# Substitutions in a nanobody against HPr

The target was the phosphocarrier protein HPr from Bacillota.

Target sequence: MQKLTYKVKKMVGIHARPASALAQFARMYQSDIKLYCQNRCANAKRMVEIMELSIHKDEEILFEICGEDECRVVKALQQYCHSYL

Starting nanobody, numbered sequentially along the chain: QVQLQESGGGLVQAGGSLRLSCAASGSISSDNAMGWYRQAPGKEREFVAGIIFVGLANYADSVKGRFTISRDNAKNTVYLQMNSLKPEDTAVYYCAVSVVDDDDDDDNFAGGFNYWGQGTQVTVSS

Here is the predicted structure of the unmutated complex.
Amino acid sequence: MQKLTYKVKKMVGIHARPASALAQFARMYQSDIKLYCQNRCANAKRMVEIMELSIHKDEEILFEICGEDECRVVKALQQYCHSYL
Amino acid sequence: QVQLQESGGGLVQAGGSLRLSCAASGSISSDNAMGWYRQAPGKEREFVAGIIFVGLANYADSVKGRFTISRDNAKNTVYLQMNSLKPEDTAVYYCAVSVVDDDDDDDNFAGGFNYWGQGTQVTVSS
Repeated sequence: MQKLTYKVKKMVGIHARPASALAQFARMYQSDIKLYCQNRCANAKRMVEIMELSIHKDEEILFEICGEDECRVVKALQQYCHSYL
Repeated sequence: QVQLQESGGGLVQAGGSLRLSCAASGSISSDNAMGWYRQAPGKEREFVAGIIFVGLANYADSVKGRFTISRDNAKNTVYLQMNSLKPEDTAVYYCAVSVVDDDDDDDNFAGGFNYWGQGTQVTVSS
């Protein structure tokens, strides 16, 4: 299992468009990816669940990644977060 | 149901370039990711590049800076521009698509690419 924490920097947070993009990105990988915010959990591959977390700027999020490609996923998510979140 | 057709493979000298194309047909939602994998003889299939519908791309470290993935959403087509090719890039290149397979009660989406092309051979000579 791999873990990644990140503080969201984008002004608008994670609404429908960023949530769809994140879900599509996560779906490229075999690993299970869970996304946490304020002790609430989402499957990061499902846009609706990400939106229900209501993530805003300056909130800390946690990814939990488990699977055969988990090491590749954590590297990819680090880059994704720095570029888009 | 999705069908994938790769093209653009072939033989090229080291340092050369090739451009792969993959057209997807069938029932494809706009909520998809497309990508490329490769498999060299005697090795496991490995990720090369992926791109989501809005154009955000991700690359394997071994190809970063040399390969560029792009897509044309109107044609449901993904491209792989391969520059500065090395003999190590010799492999069968597979196109893949990840389409969400929703059920009413299915919370266990397994992720990963679920449709695959037949592959196109890329051979880089020294």

All structures and outcomes here were computed, and none has been checked by experiment.

## CDR1 and CDR2 along the target's helix

In round 1, D31S was placed in the starting design, which served as the first reference, and left predicted binding about where it was. Asp31 in CDR1 only grazed the target's Ser20, Gln24 and Arg27, and serine still grazed Ser20 and Gln24. With so little contact, the negative charge apparently contributed little.

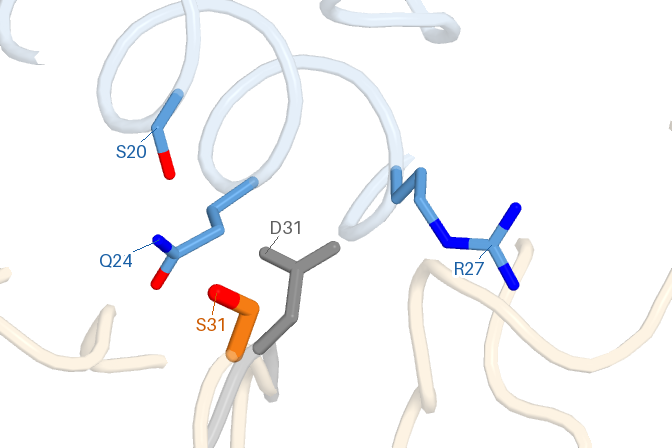
D31S near the target's Ser20, Gln24 and Arg27, with the old side chain in gray, the new one in orange and target residues in blue. The close-ups each come from a single predicted structure, whose polar contacts are dashed; some don't hold up in repeat predictions, and the text doesn't count them.

The I52Q variant of round 2 was predicted to bind about as strongly as the reference. Ile52 in CDR2 lay against the target's Ala21, Gln24, Phe25 and Met28. Glutamine kept the packing on Ala21 and Gln24 and added a hydrogen bond to the Ala21 backbone, but gave up Phe25 and Met28. Elsewhere, the nanobody's Phe47, Leu56 and Asn58 lost their contacts with the target's Arg72, Phe25 and Tyr29, respectively. The new polar bond may have offset these losses, but the substitution was not kept.

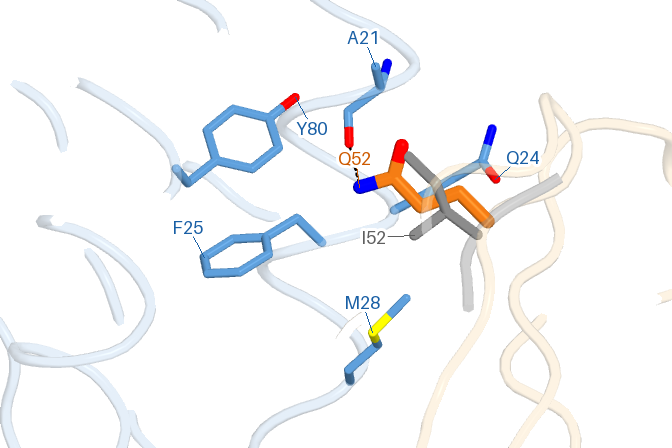
I52Q with the target's Ala21, Gln24, Phe25, Met28 and Tyr80.

In round 3, I52L reduced predicted binding. The variant could not be placed reliably on the target, so there were no new contacts to compare. Leucine is as hydrophobic as isoleucine but branches one carbon farther from the backbone. Since the more flexible glutamine had been tolerated, shape probably mattered more here than hydrophobicity alone.

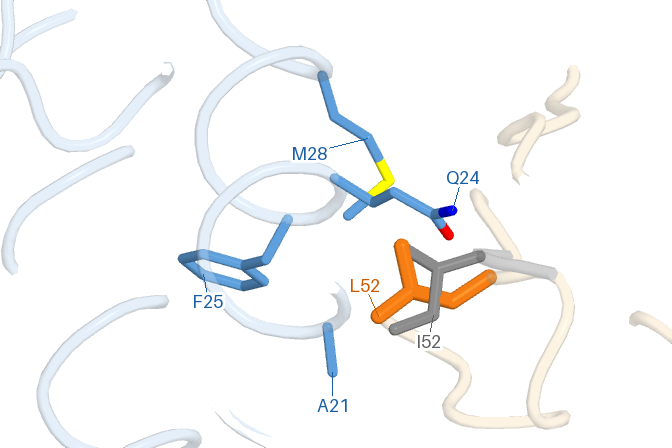
I52L with the target's Ala21, Gln24, Phe25 and Met28.

## CDR3 beside the target's Arg27

With S98W in round 4, the modelled interaction lost strength against the reference. Ser98 in CDR3 had only brushed the target's Arg27, and the tryptophan variant had no dependable binding geometry. An indole ring can stack on arginine, but there may have been no room for one at this position.

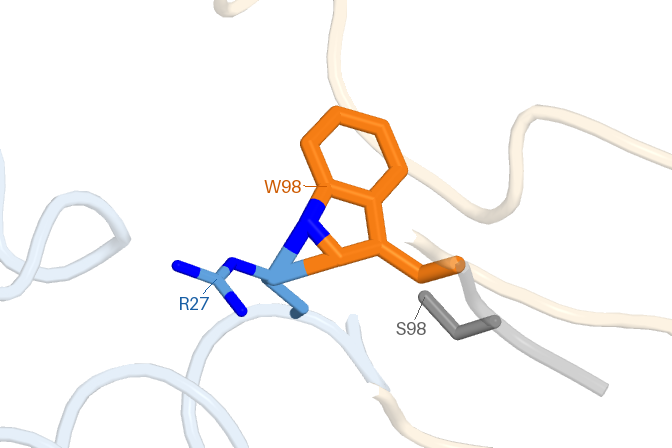
S98W beside the target's Arg27.

Round 5 combined A110L and G112D, and I read the pair as a loss for predicted binding. In CDR3, Ala110 had lightly touched the target's Gln30 and Lys45, while Gly112 made backbone-to-backbone hydrogen bonds with its Arg27 and Tyr29. The variant's position on the target was uncertain. Glycine allows close approaches and backbone angles that other residues resist, so replacing it could have disturbed those bonds, although the leucine could also have been responsible.

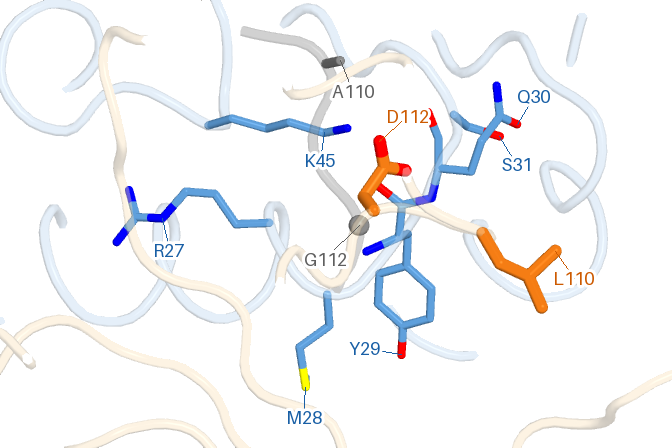
G112D and A110L, with the variant laid onto the earlier design's pose, near the target's Arg27, Met28, Tyr29, Gln30 and Lys45.

## CDR2 and the neighboring loops

Round 6 brought F53L and L56V together, and the variant was predicted to be a tighter binder than the reference. Position 53 in CDR2 hydrogen-bonded to the target's Gln24 through its backbone both before and after. Val56 rested on the same aromatic patch of the target as Leu56 had, formed by Phe25, Tyr80 and Tyr84. The nanobody's Asp106 also gained packing on the target's Arg46.

The smaller side chains may have let CDR2 settle more comfortably, but neither substitution could be credited alone. Both were carried forward in the new reference.

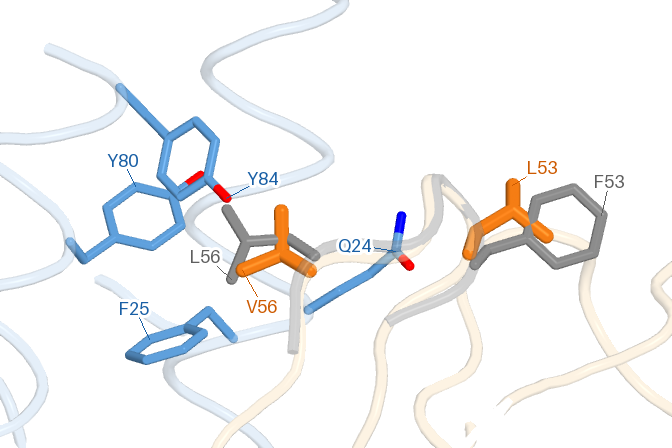
L56V and F53L with the target's Gln24, Phe25, Tyr80 and Tyr84.

A110K, placed in that reference in round 7, left predicted binding essentially unchanged. Ala110 in CDR3 had skimmed the target's Gln30 and Lys45, and the lysine skimmed only Lys45. The nanobody's neighboring Phe109 picked up packing on the target's Arg46, to no clear benefit. Position 110 seemed peripheral enough to accept a long, charged side chain, and alanine stayed.

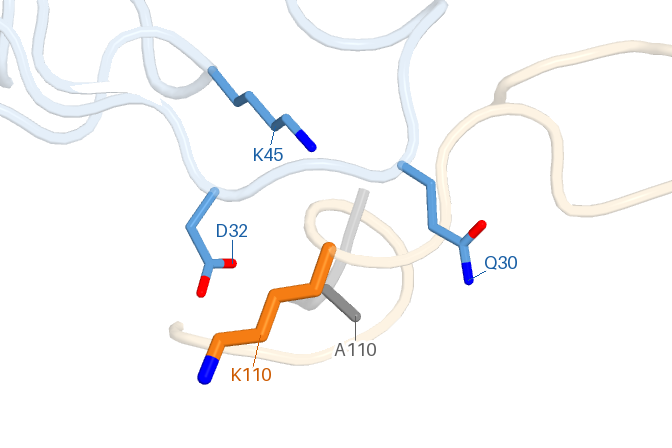
A110K near the target's Gln30, Asp32 and Lys45.

The round 8 variant, carrying I52E and D105P, was predicted to bind far less strongly. Ile52 had packed on the target's Ala21, Gln24, Phe25 and Met28, whereas Asp105 in CDR3 had only grazed its Arg46. No trustworthy complex emerged for the variant. Unlike the tolerated glutamine, glutamate would bring a charge to a largely nonpolar surface, where shedding its water is costly. Proline could also have distorted CDR3, and the two effects could not be separated.

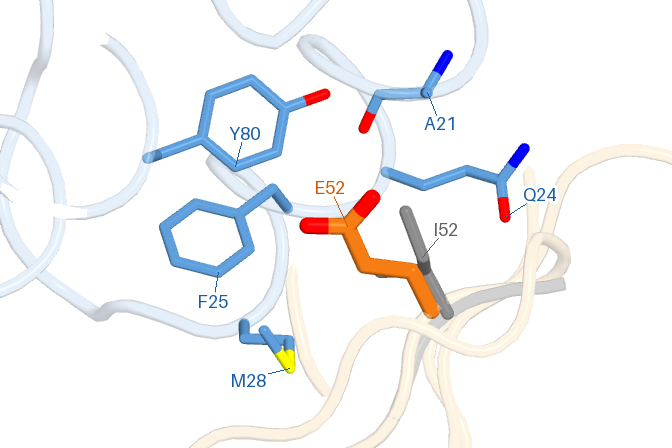
I52E, with the variant laid onto the earlier design's pose, near the target's Ala21, Gln24, Phe25, Met28 and Tyr80.

In round 9, V54L lowered predicted binding. Val54 in CDR2 had made only glancing contact with the target's Ala21, and the leucine variant did not settle into a clear binding mode. So faint a contact did not explain the loss, though valine's compact shape may have suited the loop.

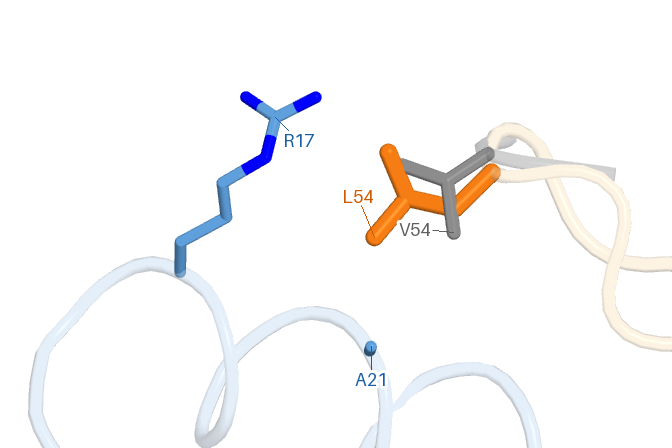
V54L near the target's Arg17 and Ala21.

Round 10 tried D31S again, now in the updated reference, and the modelled interaction kept about the same strength. This time Asp31 had more to lose: a hydrogen bond to the target's Ser20, packing on its Gln24 and a backbone hydrogen bond to its Arg27. Serine merely brushed Gln24 and Arg27. Aspartate was retained, but the result suggested that even a well-formed hydrogen bond can be worth little, perhaps because water can replace it.

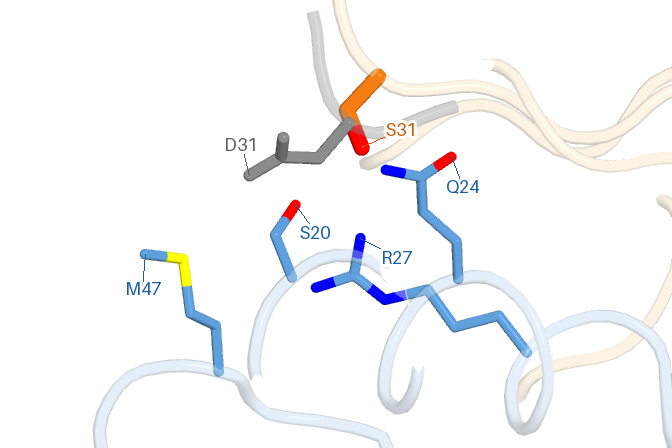
D31S with the target's Ser20, Gln24, Arg27 and Met47.

## Around the target's Gln24 and Met28

Round 11 paired A33R with F113S, which I took to be a large loss for predicted binding. Ala33 in CDR1 and Phe113 in CDR3 had both packed on the target's Met28, and the variant had no convincing placement. Arginine would put a bulky cation beside that nonpolar side chain, while serine would remove its aromatic cover. Either change, or both, could have accounted for the drop.

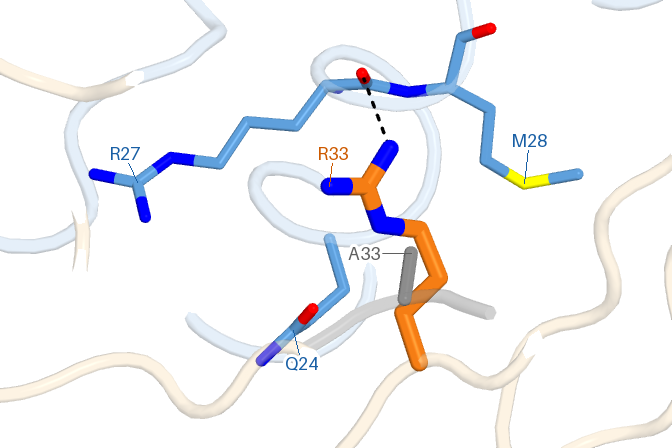
A33R near the target's Gln24, Arg27 and Met28.

In round 12, I51M and N58G together gave a complex that was expected to be much looser than the reference. In CDR2, Ile51 had scarcely reached the target's Met28, while Asn58 packed on its Phe25 and hydrogen-bonded to its Tyr29. The variant's contacts could not be read with confidence. Glycine would remove the side chain at 58 and loosen the backbone, and methionine might have altered the support beneath the loop. Neither was tested alone.

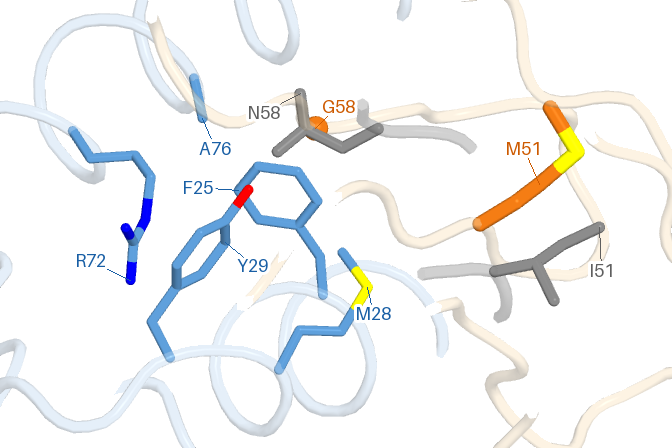
N58G and I51M with the target's Phe25, Met28, Tyr29, Arg72 and Ala76.

Placing L53S in the reference in round 13 shifted predicted binding favorably. Leu53 in CDR2 had engaged the target's Gln24 through a backbone hydrogen bond. Serine kept that bond and added another to Gln24 through its hydroxyl, although the nanobody's Asp106 lost its packing on the target's Arg46. A small polar side chain seemed a better partner for the glutamine amide than a hydrophobic one. This variant became the reference.

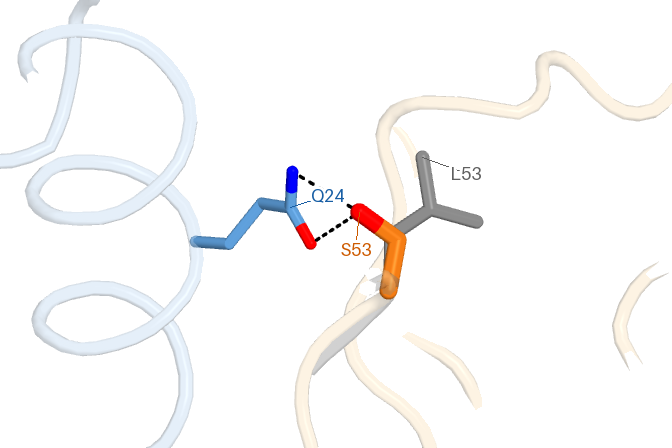
L53S beside the target's Gln24.

The F113W variant of round 14 was predicted to bind more strongly still. Tryptophan, like the phenylalanine before it in CDR3, packed on the target's Met28. Methionine interacts well with aromatic faces, and the broader indole may have covered it more fully. Other contacts shifted too: the nanobody's Val100 gained packing on the target's Ala23 and Gln24, and Asn58 moved its packing from the target's Phe25 to Tyr29. Trp113 was carried forward.

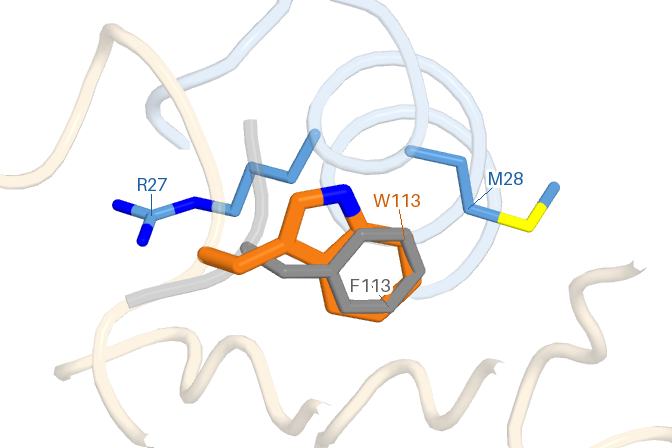
F113W with the target's Arg27 and Met28.

## CDR3 and the target's basic residues

In round 15, G111Q reduced predicted binding. Gly111 in CDR3 had lain just within reach of the target's Tyr29 and Lys45, and glutamine made no lasting contact with the target. The loss of such light contacts explained little, but the loop may have relied on glycine's flexibility.

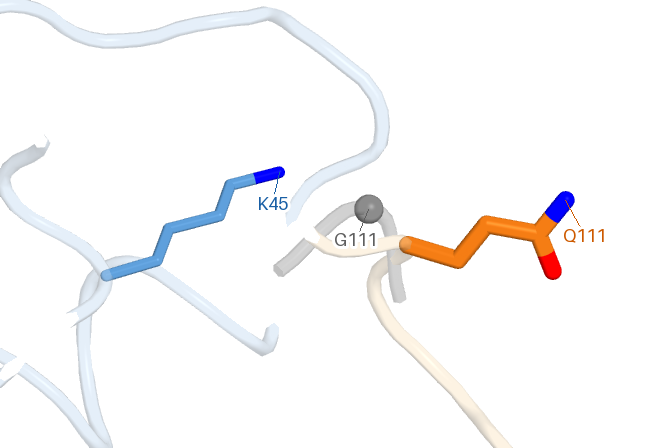
G111Q near the target's Lys45.

With D105S in round 16, the modelled interaction roughly matched the reference. Asp105 in CDR3 had only grazed the target's Arg46, and serine formed no consistent contact. Lying near an arginine had apparently not made this aspartate important. The reference stayed as it was.

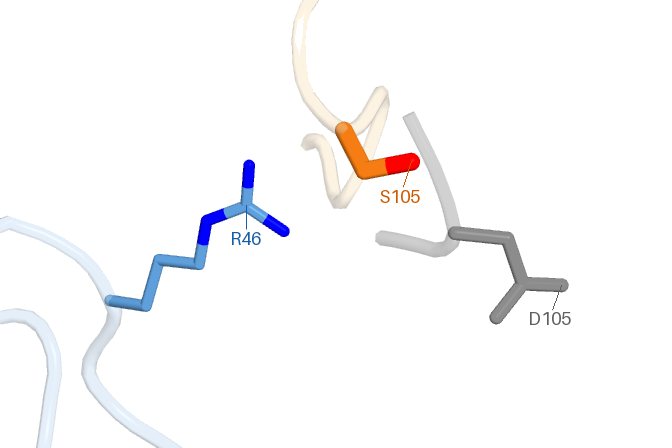
D105S, with the old binder laid onto the new pose, near the target's Arg46.

I counted N114D, in round 17, as a gain for predicted binding. Both asparagine and aspartate at this CDR3 position only brushed the target's Arg27, so direct contact did not explain the result. The added negative charge may have attracted the arginine from a distance or adjusted the loop, since the nanobody's Phe109 gained packing on the target's Lys45 and Arg46. Asp114 entered the reference.

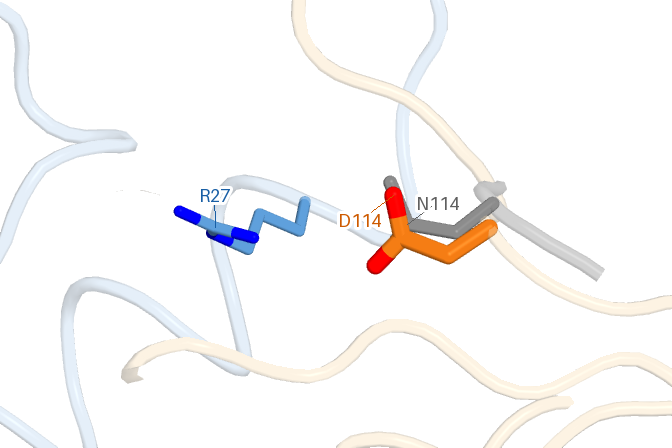
N114D near the target's Arg27.

## CDR2 at the target's Tyr29

In round 18, N58D gave a variant that was expected to bind more tightly than the reference. Asn58 had hydrogen-bonded to the target's Tyr29 and packed against it. Aspartate, almost identical in shape, preserved both interactions and added a salt bridge to the target's Arg72, the likely source of the gain.

Elsewhere, the nanobody's Ala33 gained packing on the target's Met28 as Ile52 lost it, and Ser98 and Val100 no longer packed on the target's Arg27. The substitution was kept.

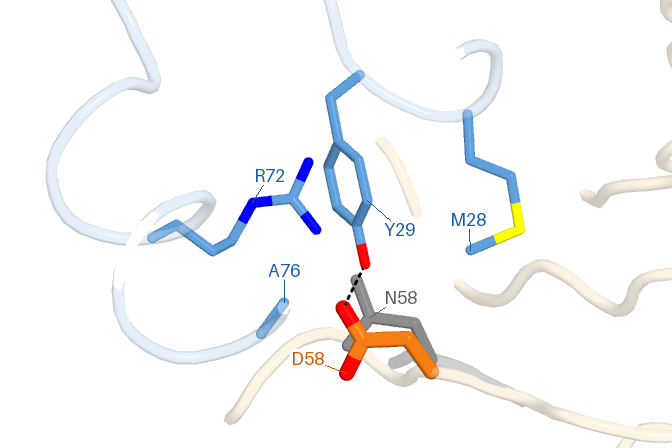
N58D with the target's Met28, Tyr29, Arg72 and Ala76.

## The assembled interface

The best design overall carried F53S, L56V, N58D, F113W and N114D. It was predicted to bind far better than the starting nanobody, and its interface was modelled with confidence.

Final sequence: QVQLQESGGGLVQAGGSLRLSCAASGSISSDNAMGWYRQAPGKEREFVAGIISVGVADYADSVKGRFTISRDNAKNTVYLQMNSLKPEDTAVYYCAVSVVDDDDDDDNFAGGWDYWGQGTQVTVSS

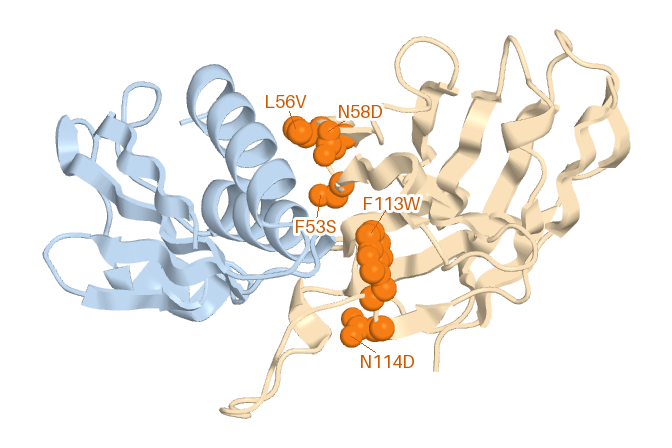
The whole final complex, with the target in pale blue, the nanobody in pale orange and the side chains that differ from the start as orange spheres.

## What HPr wants from a binder

The predictions favored nonpolar packing on the target's helical face, from Ala21 to Met28, and on the adjoining Tyr80 and Tyr84. The target's Met28 was best served by a large aromatic at nanobody position 113, with the small Ala33 alongside. Ile52 covered the target's Ala21, Gln24 and Phe25, and glutamine was an acceptable alternative. The compact Val56 sufficed for the target's aromatic patch, while Val100 lay on its Ala23, Gln24 and Met47.

Around that core, the predictions favored polar groups matched to particular partners: a small hydroxyl at nanobody position 53 for the target's Gln24, a carboxylate at 58 for its Tyr29 and Arg72, and an acidic residue at 114 near its Arg27. The nanobody's Phe47 and Phe109 packed on the target's Arg72 and Arg27, and the backbones of Val99 and Asp104 bonded to its Arg27 and Arg46. Nanobody positions 31, 105 and 110 each tolerated a substitution with little predicted effect.

The predictions argued against leucine at nanobody positions 52 and 54, tryptophan at 98 and glutamine in place of Gly111. On the less certain evidence of paired substitutions, they also discouraged putting charge at 33 or 52, stripping the side chains from 58 or 113, and replacing Gly112.